Editing a minibinder against a SufE family protein

The target is a SufE family protein from Caldithrix.

Target sequence: MKSIEEIMREIAAGMAFLEPMQRIEYLIDLSKKAKGLPNELRTDENKVYGCASETWLAVQEEDDRMTIATDSEAAIVKGLLQLLEQCFNGHSKEEIVSVDGQRVLDTVGLGGSLSNRRMNGFASAIEKVQRQLRERIELEKKQLH

Starting binder sequence: EELDDEDARKLIKFLMEQVRELLGKEVAEIVEHYLRRMKKNGKSFQYILQKLFQRLMKFPEFRRAFSGTGLDRDFESFLREIRRRR

Co-folded model of the target and the binder:
């Protein structure tokens, strides 16, 4: 299985293959294909604060592997979140929290093709995921099942 | 020396196999999306092949893998070399 770092490097290389407008086009197409979240999971608890657009994420764990599901009302943010899912899904929470969130943001940042507001919302989503997973790790340590 | 569309399609398939081998699966998926979008917009396989080649030559890994074959110069040289190797 590829590491998160290897996946990130490949995504960055693939996006570099595209011209700036084609990168935007790709994100919009990813958003159209994304399942998103059912309305019952679009809760205040799952909301990503710090985003200009309504944005949600939910994390699930099965057999020490994380599944992160995301949604956003802004198509480009929704597309960026699909790339985040590609990087993190199938990995353990320990692996995900070990990744530098700034590197994720920089790798997907698209060379200034996106507004600072969209990148700030994406950054907030990364922070929320990693914070939630750190909390789960600490809780498991205290419980020692 | 124009390729017919069938030969262009075969060369695209060959290049995409090289993309997967040299650059990885995630790169190949993004590149395939780009190619499918061009085909959906009515572009010929000849046009798609030319654009694919132009973009792949920006990757040092791809240029190194095909060094000495003409693939690292221009599209016309690429076509001559592929025809020569047949």
């Amino acid at each position: 299985m590829k590491s998160i770092e290897e996946i990130m490097r490949e995504i960055a290389a693939g996006m570099a293959f595209l011209e700036p407008m084609q990168r935007i086009e790709y994100l919009i197409d990813l958003s159209k294909k994304a399942k998103g979240l059912p309305n019952e999971l679009r809760t205040d608890e799952n909301k990503v604060y710090g985003c200009a657009s309504e944005t949600w994420l939910a994390v699930q764990e099965e057999d020490d592997r994380m599944t992160i599901a995301t949604d956003s009302e802004a198509a480009i943010v929704k597309g960026l979140l699909q790339l985040l899912e590609q990087c993190f899904n199938g990995h353990s929470k320990e692996e995900i929290v070990s990744v530098d969130g700034q590197r994720v943001l920089d790798t997907v940042g698209l060379g200034g093709s996106l507004s600072n507001r969209r990148m700030n919302g994406f950054a907030s989503a990364i922070e929320k995921v990693q914070r939630q997973l750190r909390e789960r790790i600490e809780l498991e340590k205290k419980q020692l099942h | 020396e124009e390729l017919d569309d069938e030969d262009a399609r075969k060369l695209i398939k060959f290049l995409m196999e090289q993309v997967r081998e040299l650059l990885g699966k995630e790169v190949a998926e993004i590149v395939e999306h780009y190619l499918r979008r061009m085909k959906k917009n009515g572009k010929s396989f000849q046009y798609i092949l030319q654009k694919l080649f132009q973009r792949l030559m920006k990757f040092p890994e791809f240029r190194r893998a095909f060094s000495g074959t003409g693939l690292d110069r221009d599209f016309e040289s690429f076509l001559r070399e592929i025809r020569r190797r047949r």

All structures and binding changes described here are computed predictions, not measurements.

Problem: Binder G24 grazes target K2 and E10, while binder E26 rests against target I7 and E10, with a backbone hydrogen bond to E10 despite their like charges. What happens with G24->S and E26->D?

Solution: The mutant is strongly disfavored by the calculation, which cannot place it reliably. Aspartate keeps the negative charge, and serine may restrict a loop that needs glycine's flexibility.

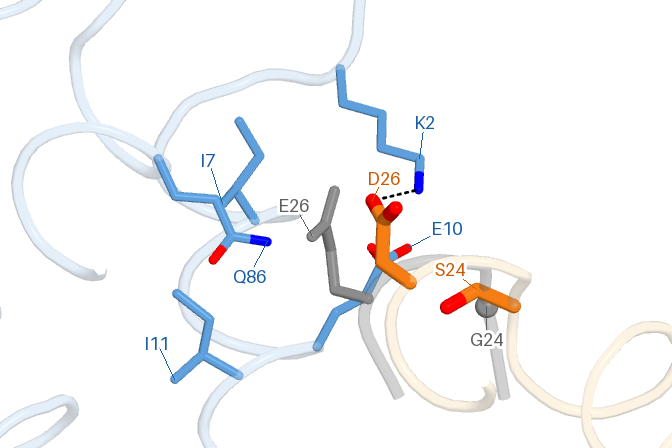
G24->S and E26->D near target K2, I7, E10, I11 and Q86, with old side chains gray, new ones orange and target residues blue. Here and below, any dashes link polar atoms that lie close in one sampled model; some don't hold up in repeat predictions, and the text doesn't count them.

Problem: What does E26->K alone do to the binder glutamate beside target I7 and E10?

Solution: Predicted affinity rises, and this mutant becomes the running best. K26 keeps the backbone bond, lies along target E10 and I11, and hydrogen bonds to target Q86, though binder I30 loses target M15. Relieved charge repulsion and the new bond probably both help.

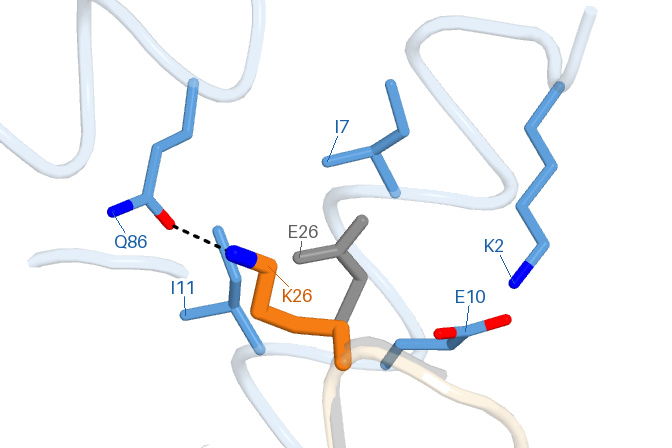
E26->K with target K2, I7, E10, I11 and Q86.

Problem: Binder K25 now only brushes target K2 and E10, and binder R37 forms salt bridges with target E25 and D29. How do K25->E and R37->K fare?

Solution: The pair ranks higher and is carried forward. Binder E25 remains peripheral, and K37 bridges to target D29 but no longer to target E25. These contacts do not explain the gain.

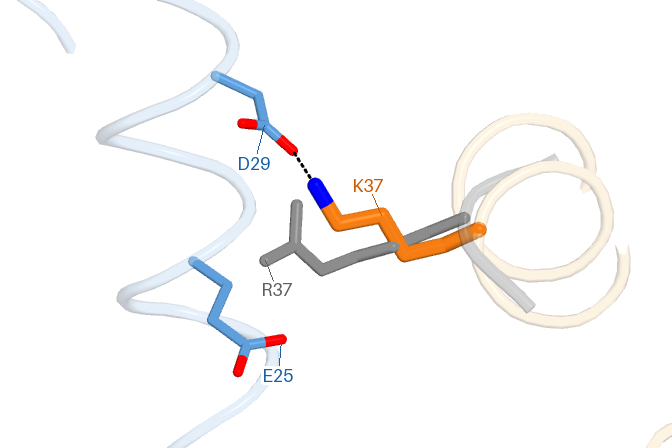
R37->K with target E25 and D29.

Problem: Binder Y34 sits against target F17, L18 and Q22, while binder N41 has no lasting contact. What comes of Y34->F and N41->K?

Solution: The modelled interface improves, and both edits join the running best. F34 keeps the same neighbors, K41 forms a salt bridge with target E25, and binder K37 now bridges to that glutamate too. Better charge pairing and a less polar ring are both plausible causes.

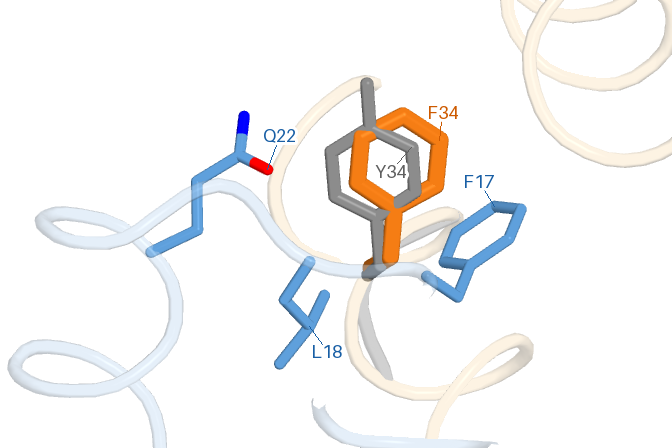
Y34->F with target F17, L18 and Q22.

Problem: Binder V31 nestles against target F17. What is the effect of V31->K?

Solution: Predicted affinity falls sharply. K31 still touches target F17, but binder F34 loses that ring, K26 loses its backbone bond to target E10, and V27 shifts toward target A13 and G14. A long, charged side chain seems to disrupt a snug nonpolar site.

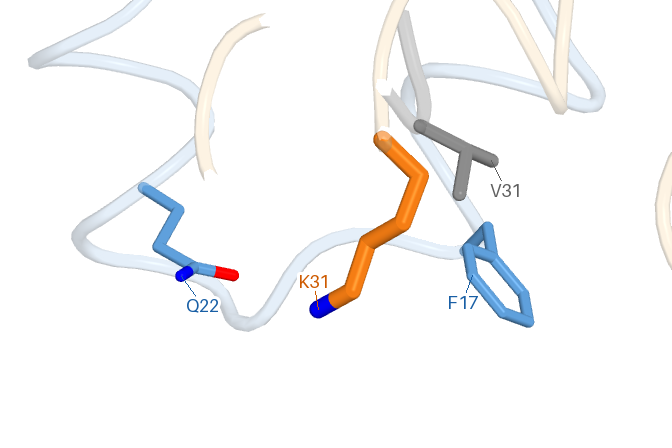
V31->K with target F17 and Q22.

Problem: Binder I30 covers target G14, L18 and Y26, and binder F34 meets target F17, L18 and Q22. Where do I30->M and F34->A leave the design?

Solution: It comes out behind in the prediction. M30 trades target L18 for M15, A34 only skims L18 and Q22, and binder K37 lets go of target E25. Binder K26 gains a hydrogen bond to target Y26, but that probably cannot replace the lost hydrophobic coverage.

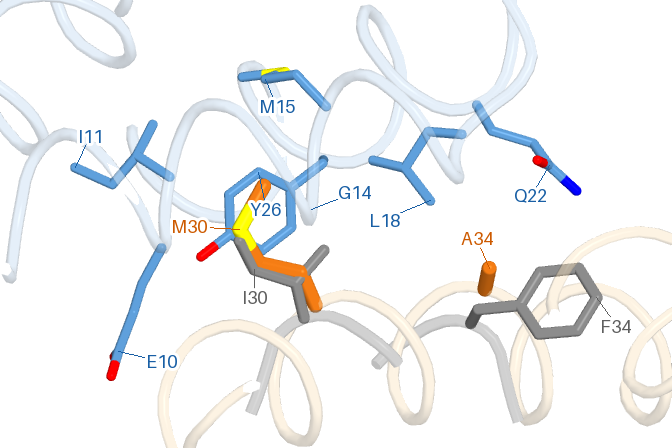
I30->M and F34->A with target E10, I11, G14, M15, L18, Q22 and Y26.

Problem: Binder L23 just reaches target E10, while binder K26 engages target E10, I11 and Q86. What follows from L23->W and K26->I?

Solution: This mutant ranks lower. W23 makes only glancing contact, and binder F59 loses target A13. I26 keeps the backbone bond and adds target I7, but gives up the positive charge and the Q86 bond, which may matter more than extra nonpolar contact.

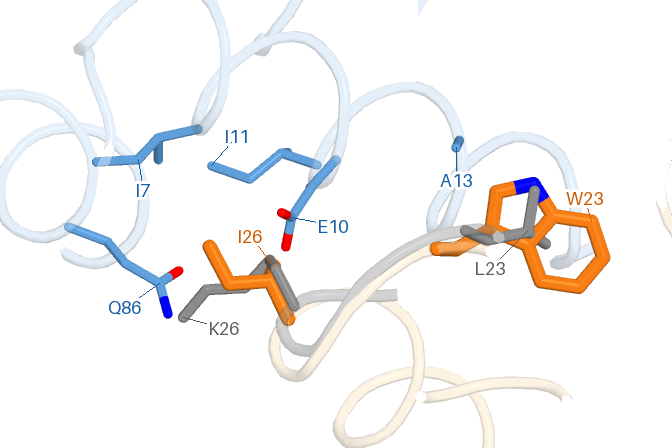
L23->W and K26->I with target I7, E10, I11, A13 and Q86.

Problem: Binder K26 contacts target E10, I11 and Q86, and binder F59 leans on target A13 and F17. How does the calculation treat K26->T with F59->W?

Solution: It disfavors them heavily. T26 adds a hydrogen bond to target E10 but misses Q86. W59 touches target F17 without A13, and binder L52 loses F17, suggesting that the larger ring may disturb the cluster there.

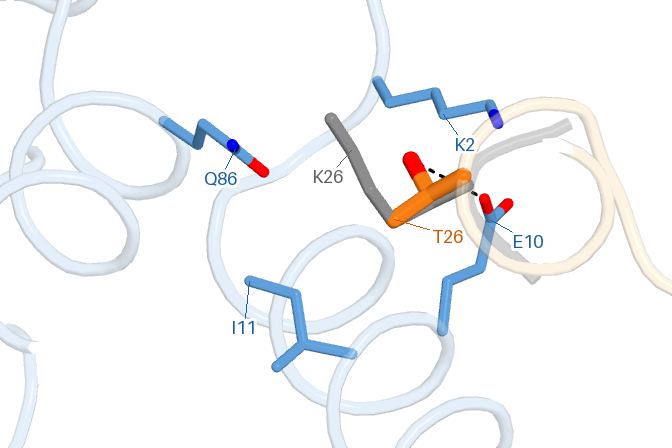
K26->T with target K2, E10, I11 and Q86.

Problem: Binder R36 lies near the like charge of target K33. Binder R55 rests on target F17 and E19, forms a salt bridge with E19, and hydrogen bonds to Q22 and the F17 backbone. What do R36->E and R55->L bring?

Solution: The mutant ranks far lower, with no dependable binding arrangement. Leucine cannot make arginine's polar bonds, a loss that may outweigh any charge relief at position 36.

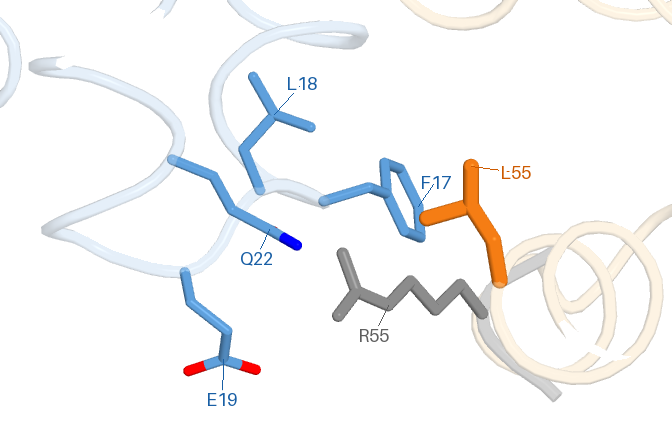
R55->L with target F17, L18, E19 and Q22.

Problem: Binder V31 touches target F17, and binder K41 pairs with target E25. What is the result of V31->I and K41->E?

Solution: Predicted affinity falls. I31 keeps the F17 contact, but neither E41 nor binder K37 holds target E25. Placing an acid near that glutamate is a likely cost, though the extra bulk at position 31 could contribute.

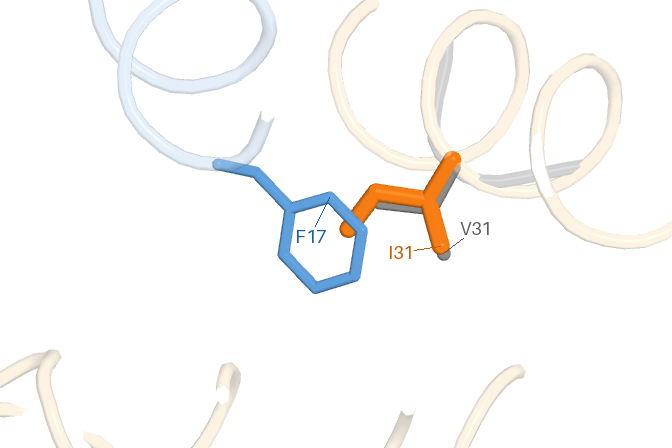
V31->I with target F17.

Problem: Binder V27 lies against target E10, and binder V31 against target F17. How do V27->R and V31->M perform?

Solution: They come out far behind, and the model finds no convincing placement. Arginine could in principle pair with target E10, but these longer side chains may not fit where the valines sat.

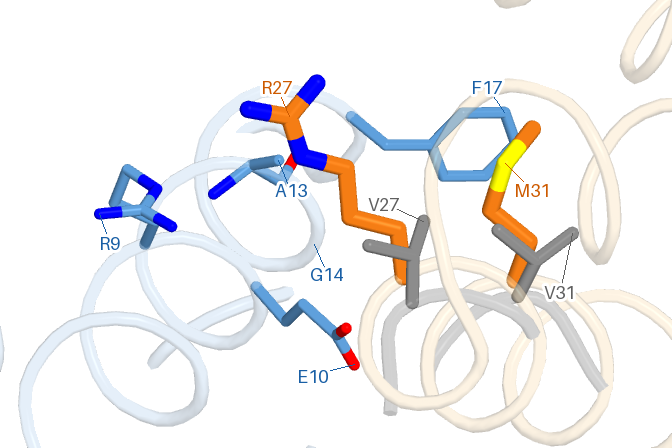
V27->R and V31->M, overlaid on the earlier design's pose, with target R9, E10, A13, G14 and F17.

Problem: Binder E1 has no persistent contact with the target. Does E1->M change anything?

Solution: Predicted affinity is essentially unchanged, and the edit is not kept. M1 also stays off the target, as one might expect of a free chain end.

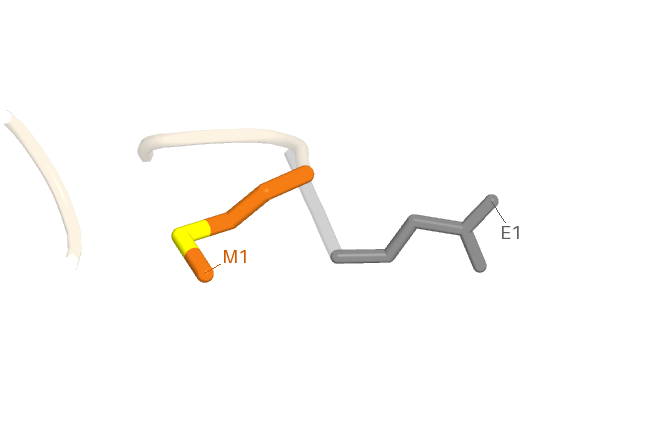
E1->M, with no target residue near enough to draw.

Problem: Binder F34 spans target F17, L18 and Q22, whereas binder Q54 makes no regular contact. What about F34->V with Q54->D?

Solution: The modelled interface deteriorates badly. V34 reaches only target L18, and D54 stays out of contact. Valine is probably too small to replace the ring, although aspartate could also weaken the binder's third helix.

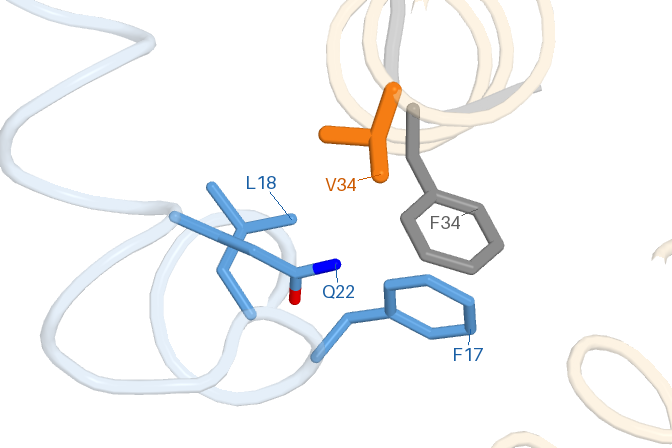
F34->V with target F17, L18 and Q22.

Problem: Binder V31 borders the ring of target F17. What happens with V31->Y?

Solution: The mutant is strongly disfavored, and its position on the target becomes uncertain. Since both lysine and tyrosine fare poorly as single edits here, limited room is the simplest inference.

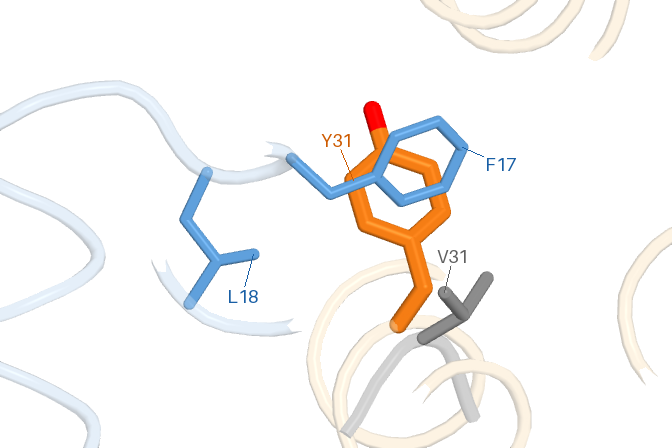
V31->Y with target F17 and L18.

Problem: Binder H33 rests on target Y26 and D29 and hydrogen bonds to D29, while binder F34 contacts target F17, L18 and Q22. How do H33->M and F34->M compare?

Solution: Predicted affinity drops steeply. The methionines keep the same neighbors, but the hydrogen bond to target D29 disappears, as does binder K37's bridge to target E25. Flexible chains may be poor substitutes for these rigid rings.

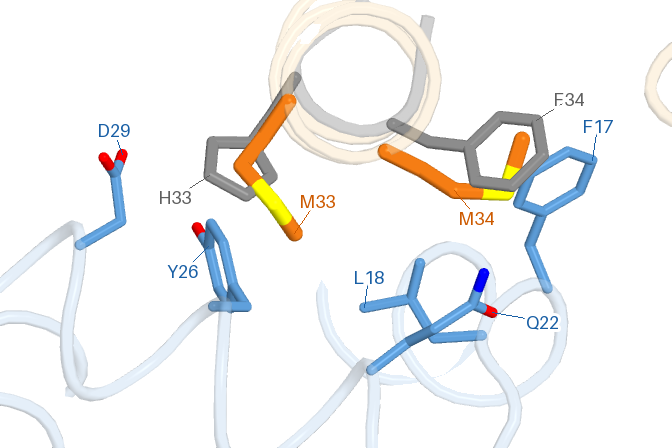
H33->M and F34->M with target F17, L18, Q22, Y26 and D29.

Problem: Binder E25 skims target K2 and E10, and binder F59 lies over target A13 and F17. What do E25->R and F59->N do?

Solution: The pair ranks much lower. R25 gains a backbone hydrogen bond to target E10, but N59 makes no sustained contact. Removing a hydrophobic partner of target F17 is the likelier cause.

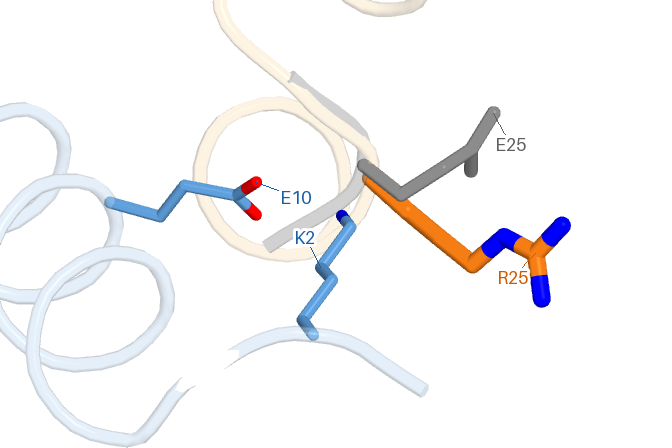
E25->R with target K2 and E10.

Problem: Binder L23 lightly touches target E10, and binder K41 bridges to target E25. Where do L23->I and K41->Q land?

Solution: They land far behind in the prediction. I23 only grazes target R9, E10 and A13, and binder E25 gains a backbone bond to target E10. Neither Q41 nor binder K37 holds target E25. That loss may contribute, but it does not explain why this mutant falls further than the one carrying K41->E.

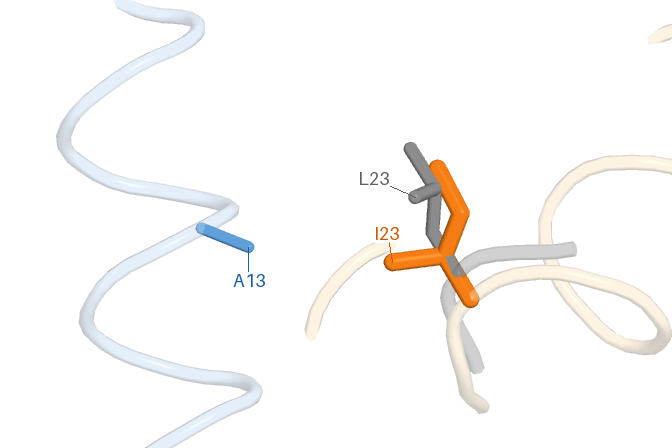
L23->I with target A13.

Problem: Binder K58 forms no stable contact with the target. What does K58->R do?

Solution: The mutant ranks about level with the running best and is not carried forward. R58 forms a salt bridge with target E19, which perhaps adds little because binder R55 already pairs with that glutamate.

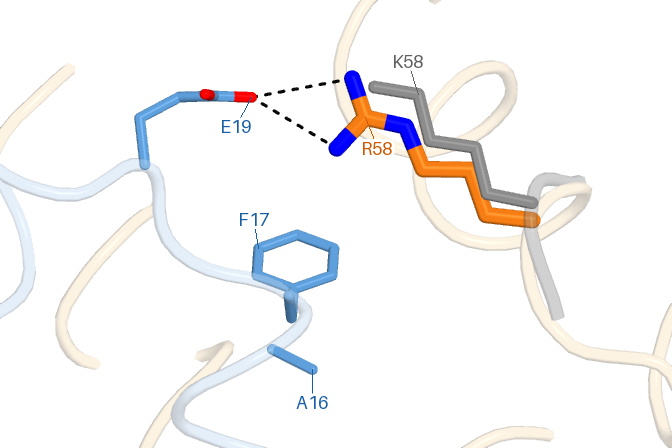
K58->R with target A16, F17 and E19.

Problem: Binder F34 adjoins target F17, L18 and Q22, and binder R36 sits near the positive charge of target K33. How do F34->Y and R36->L fare?

Solution: The calculation disfavors them. Y34 keeps the same contacts, and L36 removes the like charge without engaging the target. The restored hydroxyl may suit this largely nonpolar patch less well, but the contacts leave the cause open.

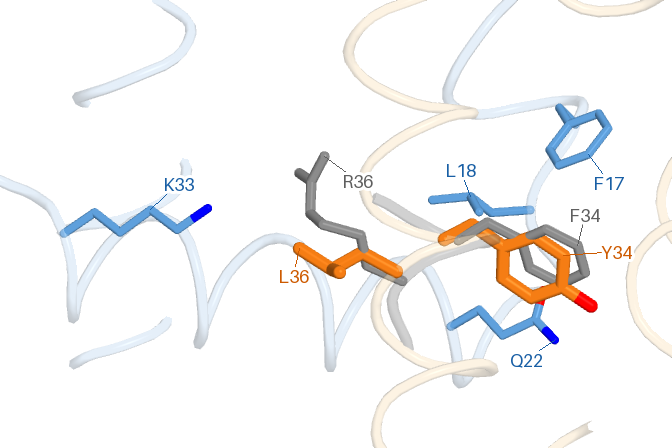
F34->Y and R36->L with target F17, L18, Q22 and K33.

The best design overall carries K25->E, E26->K, Y34->F, R37->K and N41->K. It ranks far higher than the start, with a confidently predicted interface.

Final binder sequence: EELDDEDARKLIKFLMEQVRELLGEKVAEIVEHFLRKMKKKGKSFQYILQKLFQRLMKFPEFRRAFSGTGLDRDFESFLREIRRRR

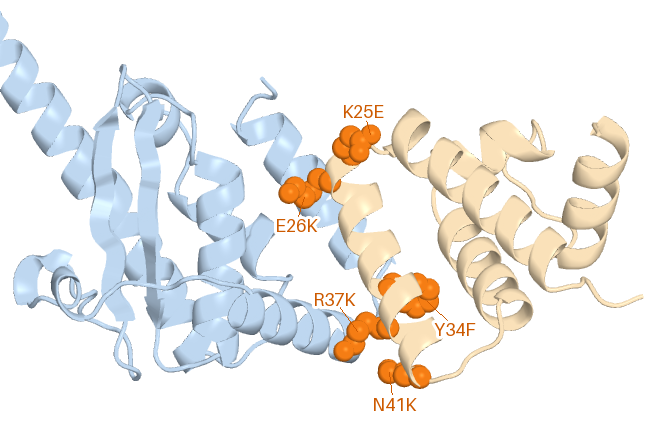
The final complex, with the target pale blue, the binder pale orange and side chains that differ from the start as orange spheres.

The predictions favor a close hydrophobic fit around target F17, supplied by binder V31, F34, L52, L56 and F59, with I30 covering neighboring target G14, L18 and Y26. Position 31 does best as a small valine, and the top-ranked design has phenylalanine at 34 and 59.

Around this patch, the predictions favor positive and hydrogen-bonding side chains facing the target's acids: binder K26 beside target E10 and Q86, H33 at target D29, K37 and K41 at target E25, and R55 at target E19 and Q22. Of these, only lysine at 26 is supported by a single edit.

The clearest thing to avoid is a long or bulky residue at binder position 31. Paired edits also caution against acids at 26 or 41, shrinking the rings at 34 or 59, and stripping the polar groups from 33 or 55.